Q: What is the phenylalanine at the heart of this site?

A: It is an aromatic residue on a strand of the target, a T9SS type A sorting domain-containing protein from the Bacteroidota/Chlorobiota group. All structures and binding outcomes here come from computation, not measurement.

Q: Here are the sequences.

Target: MIKSKIFLLFFLLSAGFLYSQTTHNVAVQNFSFTPQYLTISVGDIVKWTNTSGSHNVRAEDNSFFSGPAAPAPWEFTHTFTTVDSFPYYCEPHQSMGMTGAIVVRNPVGVNDDETIVNQFKLEQNFPNPFNPSTIINYSVPVTAFVTLKVYDILGNEIAVLVNETKQAADYQINFNASELKSGIYFYQLRAGSLVETQKMTLIR

Starting minibinder: QEELEEELEQAIRDMKRLMRDMRRRARRRREAGGESDDERERREVQFPILAIIARDIPSLQQQIAEAAQ

Predicted starting complex, target first:
Amino acid sequence: MIKSKIFLLFFLLSAGFLYSQTTHNVAVQNFSFTPQYLTISVGDIVKWTNTSGSHNVRAEDNSFFSGPAAPAPWEFTHTFTTVDSFPYYCEPHQSMGMTGAIVVRNPVGVNDDETIVNQFKLEQNFPNPFNPSTIINYSVPVTAFVTLKVYDILGNEIAVLVNETKQAADYQINFNASELKSGIYFYQLRAGSLVETQKMTLIR
Amino acid sequence: QEELEEELEQAIRDMKRLMRDMRRRARRRREAGGESDDERERREVQFPILAIIARDIPSLQQQIAEAAQ
């Protein structure tokens, strides 16, 4: 009797470790993928749901493809079994910036010195407008070579705030614009194939 | 104040014209793999900037007006 209860307990515990798979949703509408960048664990599923417009999903490496662009509604799923970054796009709308990426990583939790970061993110600077300093917060979901650059409205590079390999974590950096004229500036975070751009306003 | 707003609006118009020209050329080239590093950088930097400007033009005018108070 006691041995059979202990065996059942071990069986229940081991069964709990066999399946850990999550389905993540990506909305396809308004000429965009939302979220544009999505970090998942290896073995997880992504489901794209088109609710508006004629769209599709094609991986840059051709590892997944939803078929020719089709009007809403449709769903498309893919299971990711390889640790890698998977940039993808909508074929008819790639030139308009209708792109995204799935970042696939091993499950986290072996290094307590790291903050667990789920997603690639570039936050709106604060304060904004600013004079002459502002704080930029960003998140890197996997170890990658990271750049954070400032551009003017014409796309000229004004400053390089980050240009190095970063581990997965949340980061904060101060930007001092005391040498710049009042105006609109843009800051862009890049981590591998992941790219996000934000606008900031300097009022001197 | 008005000079800053006009300079921003002129820069926006110039950027829009440039991006339309680049978009037309990129559509004709497609997947040929002939995109130079400069063309790729312009596409990856200038398109997002233009997209934000096109989204936010009324907001930019409002921000300028508020700063004048």

How do they meet?

A: Mostly through the binder's second helix. Its Ile49, Ile52 and Ile53 rest on that residue, the target's Phe186, while its Asp56 pairs with the target's Lys199. The binder has 69 residues, so higher numbers always mean the target.

Q: Trial 1 makes E44L, Q46R, I52L and L60E. What happens?

A: The variant is expected to be a weaker binder. In the starting design, Glu44 forms a salt bridge with Arg190, which leucine cannot make, and Ile52 touches Phe186, Thr197, Gln198 and Lys199. No reliable pose emerges, and the cause is not isolated.

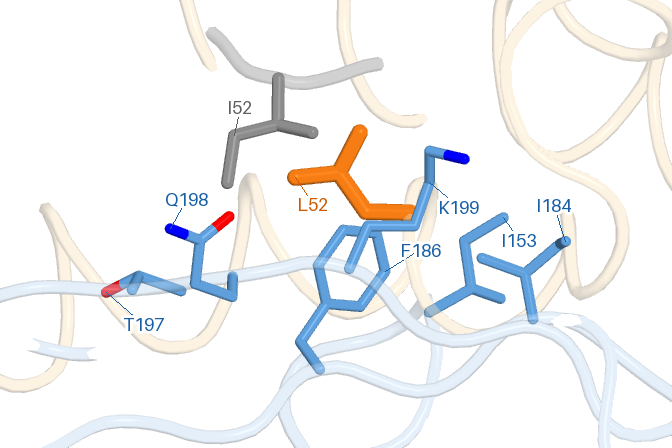
I52L overlaid on the earlier pose near Phe186 and Thr197, with the old side chain gray, the new orange and target residues blue. The close-ups each come from a single predicted structure, whose polar contacts are dashed; some don't hold up in repeat predictions, and the text doesn't count them.

Q: And L4Q, E44D, I52T and L60I in trial 2?

A: The calculation disfavors them, again without a dependable pose. Positions 4 and 60 have no lasting contact to lose. Aspartate shortens the reach toward Arg190, and threonine brings polarity against Phe186, so either may contribute.

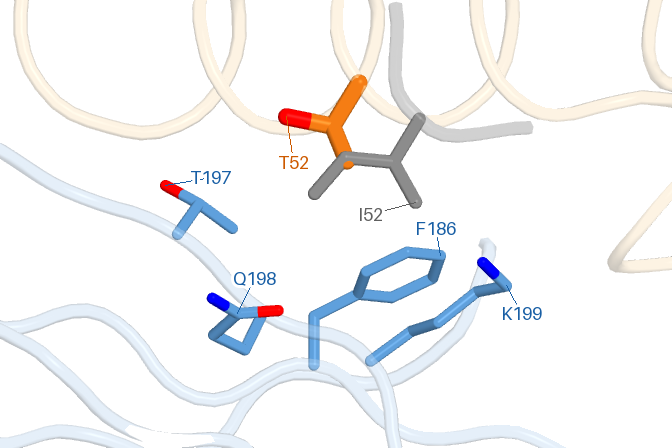
I52T beside Phe186, Thr197, Gln198 and Lys199.

Q: Trial 3 pairs R23A with Q62E. How does it fare?

A: It is expected to be a much stronger binder and becomes the incumbent, the best design so far. Arg23, in the first helix, only grazes Ser95, and neither replacement holds a target contact. The benefit seems indirect: the binder shifts, Leu18 meets Leu154, and Arg42 lies against Gly155 and hydrogen-bonds to Asn156.

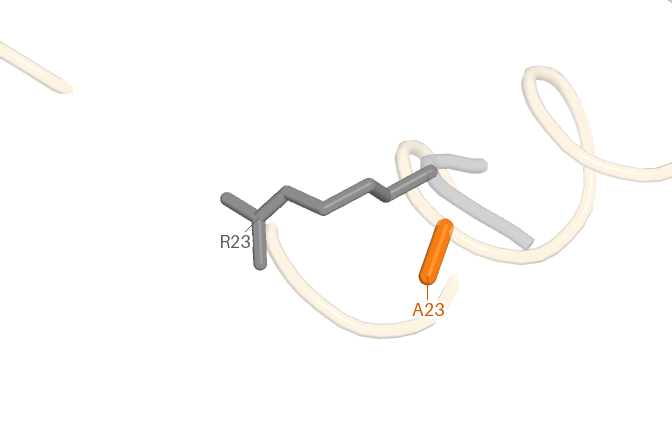
R23A, with the old binder overlaid on the new pose.

Q: What about E44D and V45L in trial 4?

A: They are strongly disfavored by the calculation. Asp44 loses the Arg190 salt bridge. Leu45 still touches Tyr151, as valine does, but the binder moves and Pro48 leaves Thr197. A shorter acid and a bulkier neighbor could both disturb the fit.

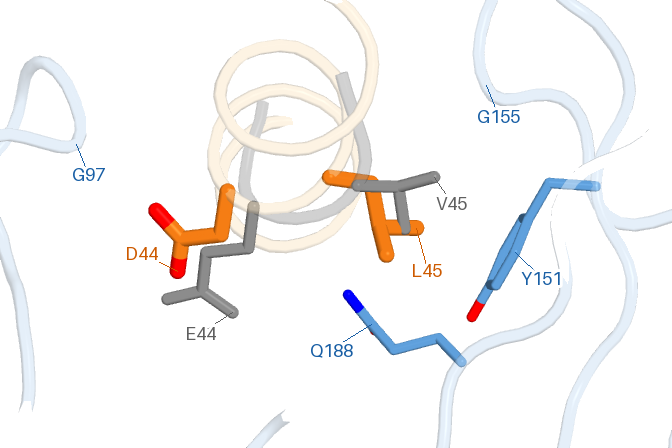
V45L and E44D near Tyr151, Gly155 and Gln188.

Q: Trial 5 brings R42H and P58V. With what result?

A: The calculation favors the pair, and both carry forward. His42 keeps arginine's hydrogen bond to the Leu154 backbone and its contacts with Gly155 and Asn156, though not the hydrogen bond to Asn156. The contacts do not explain the gain. Position 58 stays off the target, but removing a proline may steady the second helix.

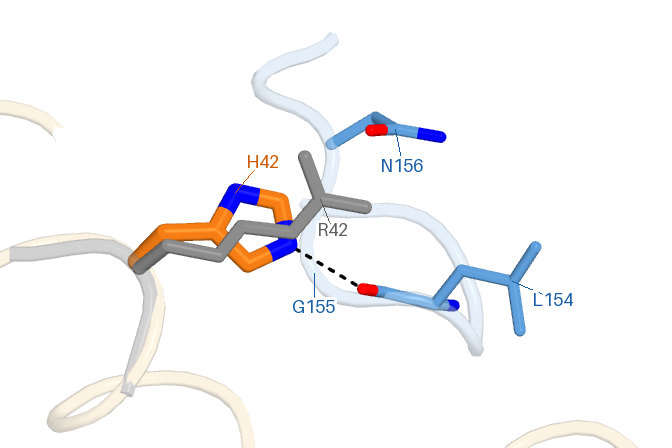
R42H beside Leu154, Gly155 and Asn156.

Q: How do R17L, F47W, P48L and I49Y do in trial 6?

A: A much weaker binder is expected. In the incumbent, Arg17 touches Ile153, Phe47 touches Met96, Pro48 brushes Gln188 and Thr197, and Ile49 lies against Ile153 and Phe186. The variant finds no trustworthy pose, perhaps because three neighboring side chains grow at once.

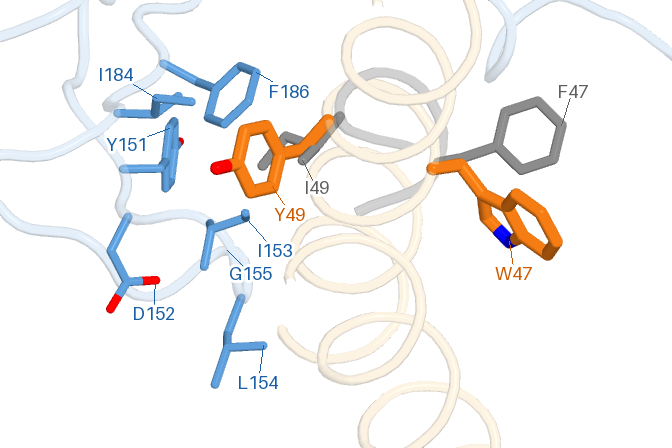
I49Y and F47W overlaid on the earlier pose near Ile153 and Phe186.

Q: And trial 7, with D14R, R25W, E41D and I52V?

A: The calculation heavily disfavors it. Arg14 adds Ile184 to aspartate's Ile153 contact but puts positive charge near Lys199. The smaller Val52 keeps Phe186 and Thr197 while losing Gln198 and Lys199. Trp25 and Asp41 hold no contacts, and the pose moves. Repulsion and thinner packing are plausible causes.

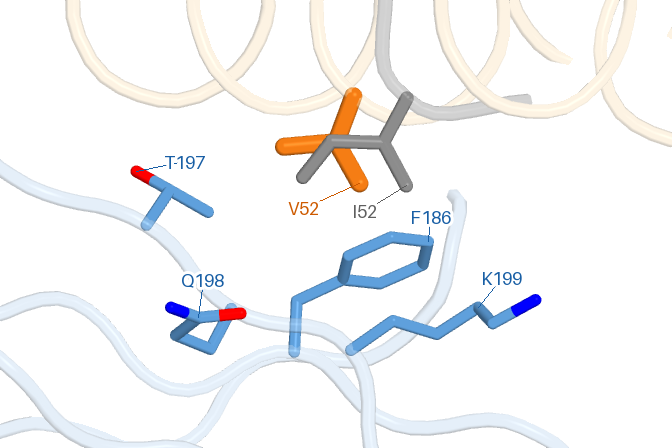
I52V beside Phe186, Thr197, Gln198 and Lys199.

Q: Trial 8 combines H42A and I49Y. What follows?

A: This variant is expected to be a far weaker binder, with no credible pose. Alanine cannot reproduce histidine's side-chain hold on the Leu154 loop, and tyrosine may be too large for isoleucine's place by Ile153 and Phe186.

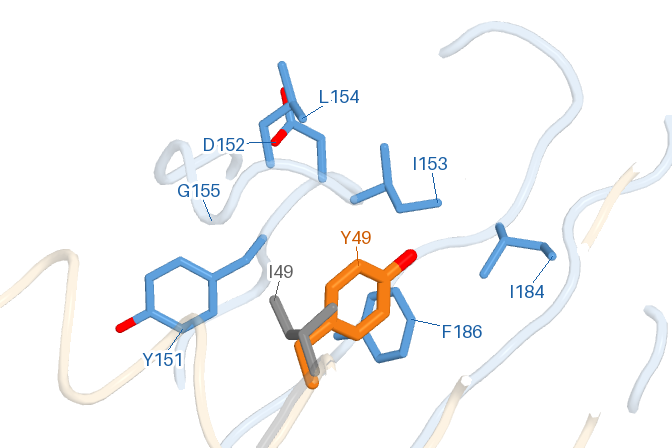
I49Y overlaid on the earlier pose near Ile153 and Phe186.

Q: What of E41W and I49K in trial 9?

A: They are sharply disfavored by the calculation, and the pose is unresolved. Glu41 has no regular contact to give up. Lys49 is the likelier cause, since it would put a charge against two hydrophobic residues, Ile153 and Phe186.

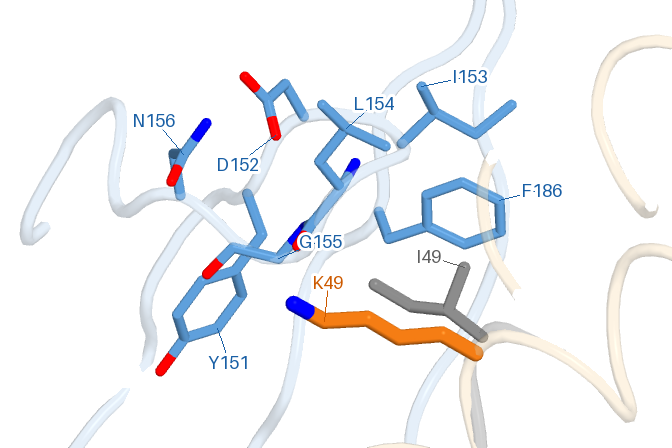
I49K overlaid on the earlier pose near Ile153 and Phe186.

Q: Trial 10 has D21E and I49V. How does that compare?

A: It is expected to be a weaker binder than the incumbent. Glu21 reaches Leu154 better than aspartate, and Val49 keeps both of isoleucine's partners. However, the binder shifts, drawing Gln46 off Leu154 and bringing Glu41 near the like-charged Glu157.

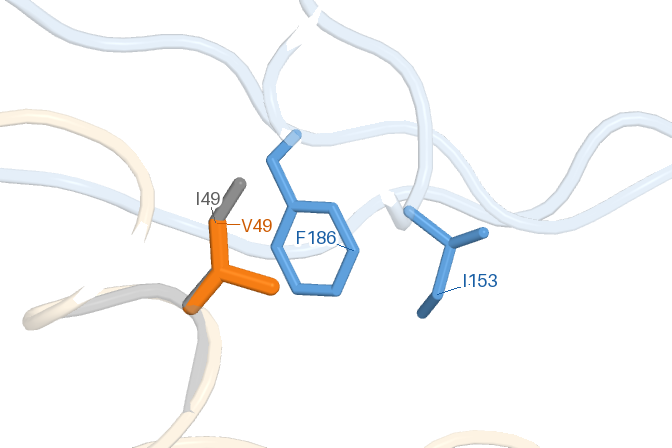
I49V by Ile153 and Phe186, with the old binder overlaid on the new pose.

Q: And L18W with V45L in trial 11?

A: The calculation strongly disfavors them and yields no reliable pose. Leu18 sits against Leu154 and Val45 against Tyr151 in the incumbent. Both replacements stay hydrophobic, so the trouble may be size or shape.

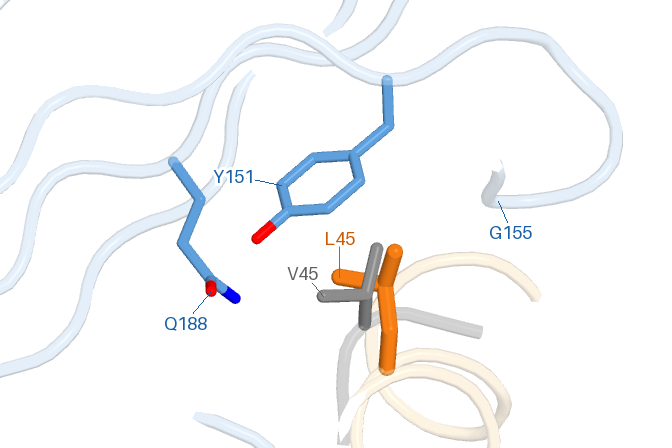
V45L near Tyr151, Gly155 and Gln188.

Q: Trial 12 pairs D21S with I49V. What is the outcome?

A: A weaker binder is expected. Ser21 brushes Leu154, as aspartate does, and Val49 retains Ile153 and Phe186. The pose shifts, Glu41 again approaches Glu157, and His42 trades its Leu154 hydrogen bond for bonds to Gly155 and Asn156. The parallel with trial 10 suggests that valine underfills this spot.

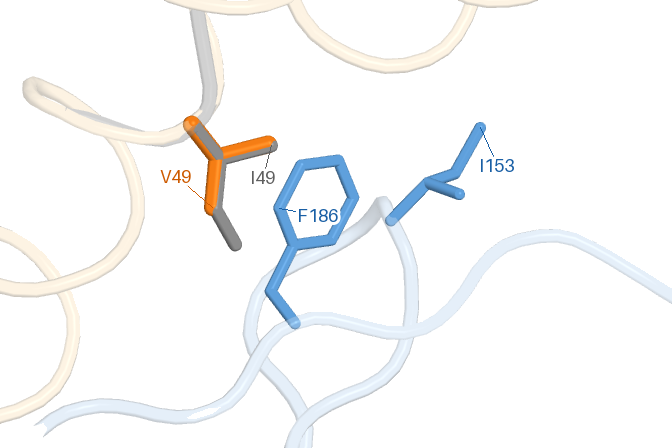
I49V next to Ile153 and Phe186, with the old binder overlaid on the new pose.

Q: What do D14W, L18F, V45M and I52N do in trial 13?

A: They are expected to make a much weaker binder, and no dependable pose appears. The first three add bulk where the incumbent meets Ile153, Leu154 and Tyr151, respectively. Asn52 replaces a hydrocarbon contact on Phe186 with a polar amide. Any could be responsible.

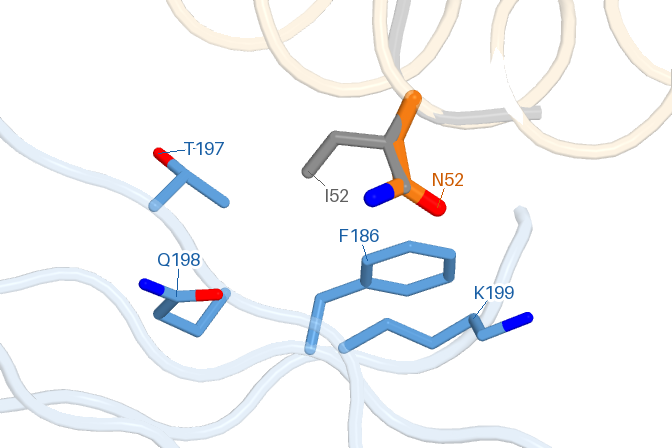
I52N overlaid on the earlier pose near Phe186 and Thr197.

Q: And L18W with I53V in trial 14?

A: The pair is heavily disfavored by the calculation. Despite its size, Trp18 only skims Ile153 and Leu154, whereas leucine sits firmly on Leu154. Val53 likewise loosens the contact with Phe186. Two hydrophobic contacts seem to suffer, one from excess bulk and one from too little.

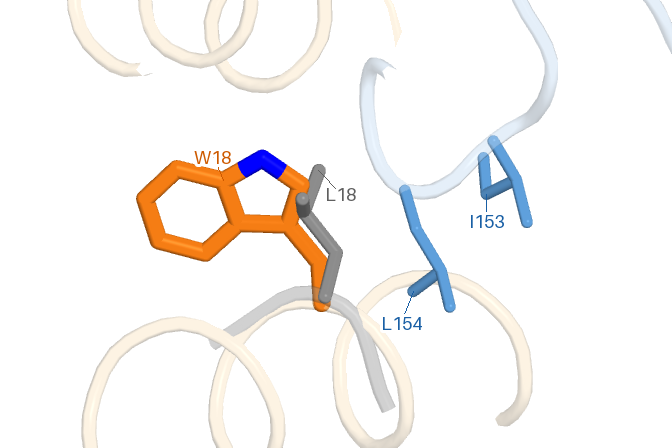
L18W beside Ile153 and Leu154.

Q: Trial 15 makes D21S, V45L, F47W and P48S. How does it come out?

A: The calculation disfavors it. Ser21 and Ser48 make only glancing contacts, like their predecessors. Leu45 adds Gly155 to its Tyr151 contact, but Trp47 loses Met96. The binder shifts, and both Gln46 and the His42 hydrogen bond leave Leu154, which may outweigh the added contact.

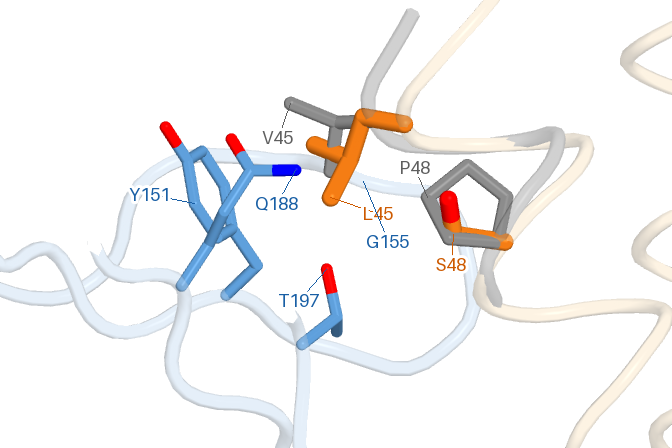
V45L and P48S near Tyr151, Gly155 and Thr197.

Q: What about A11H, D14A, R17A and I53L in trial 16?

A: This variant is expected to be a stronger binder and becomes the incumbent. Where Ala11 has no steady contact in the previous incumbent, His11 rests on Ile184 and hydrogen-bonds to Lys199. Gln10 also reaches Ile184. Ala14 keeps Ile153, Ala17 touches it more lightly than arginine, and Leu53 keeps Phe186. The added contacts and the removal of charges beside Ile153 may both help, but no mutation is tested alone.

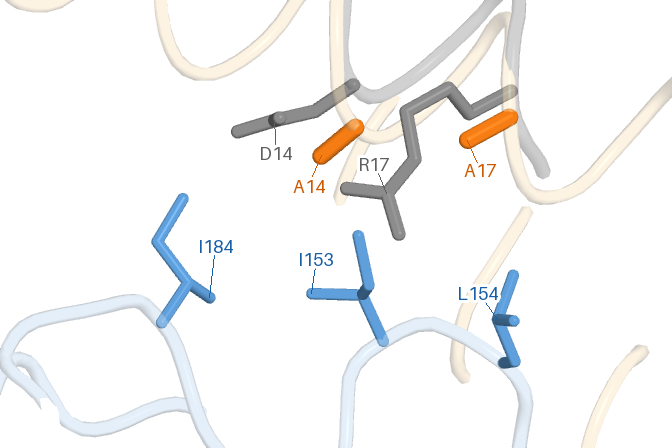
D14A and R17A near Ile153, Leu154 and Ile184.

Q: Which design is best overall?

A: The trial 16 design, carrying A11H, D14A, R17A, R23A, R42H, I53L, P58V and Q62E. It has a confidently modelled interface and is expected to be a much stronger binder than the start.

Its sequence is: QEELEEELEQHIRAMKALMRDMARRARRRREAGGESDDEREHREVQFPILAILARDIVSLQEQIAEAAQ

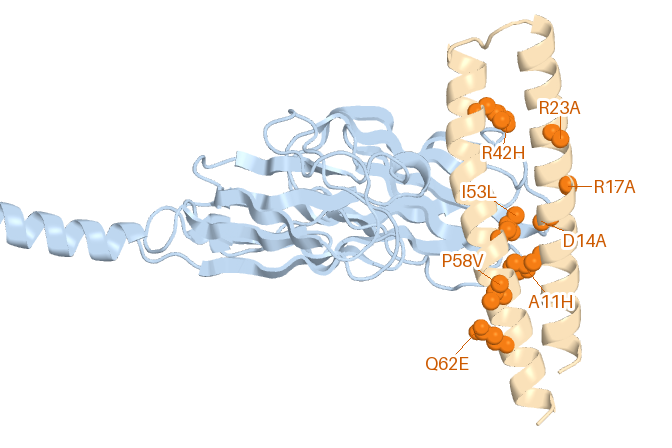
The whole final complex, with the target pale blue, the binder pale orange and changed side chains as orange spheres.

Q: What does this target want from a binder?

A: The predictions favor medium-sized aliphatic side chains on the target's hydrophobic patch: Ile49, Ile52 and Leu53 around Phe186, Val45 on Tyr151 and Leu18 on Leu154, with a small Ala14 by Ile153. At the rim they favor polar partners: His42 and Gln46 for the Leu154 backbone, and His11 and Asp56 for Lys199.

Because the mutations come in groups, the cautions are inferences. The predictions argue against aromatic bulk at binder positions 18 and 49, longer side chains at 45, valine at 49, 52 or 53, polar or charged groups against Phe186, and like charges near Lys199 or Glu157.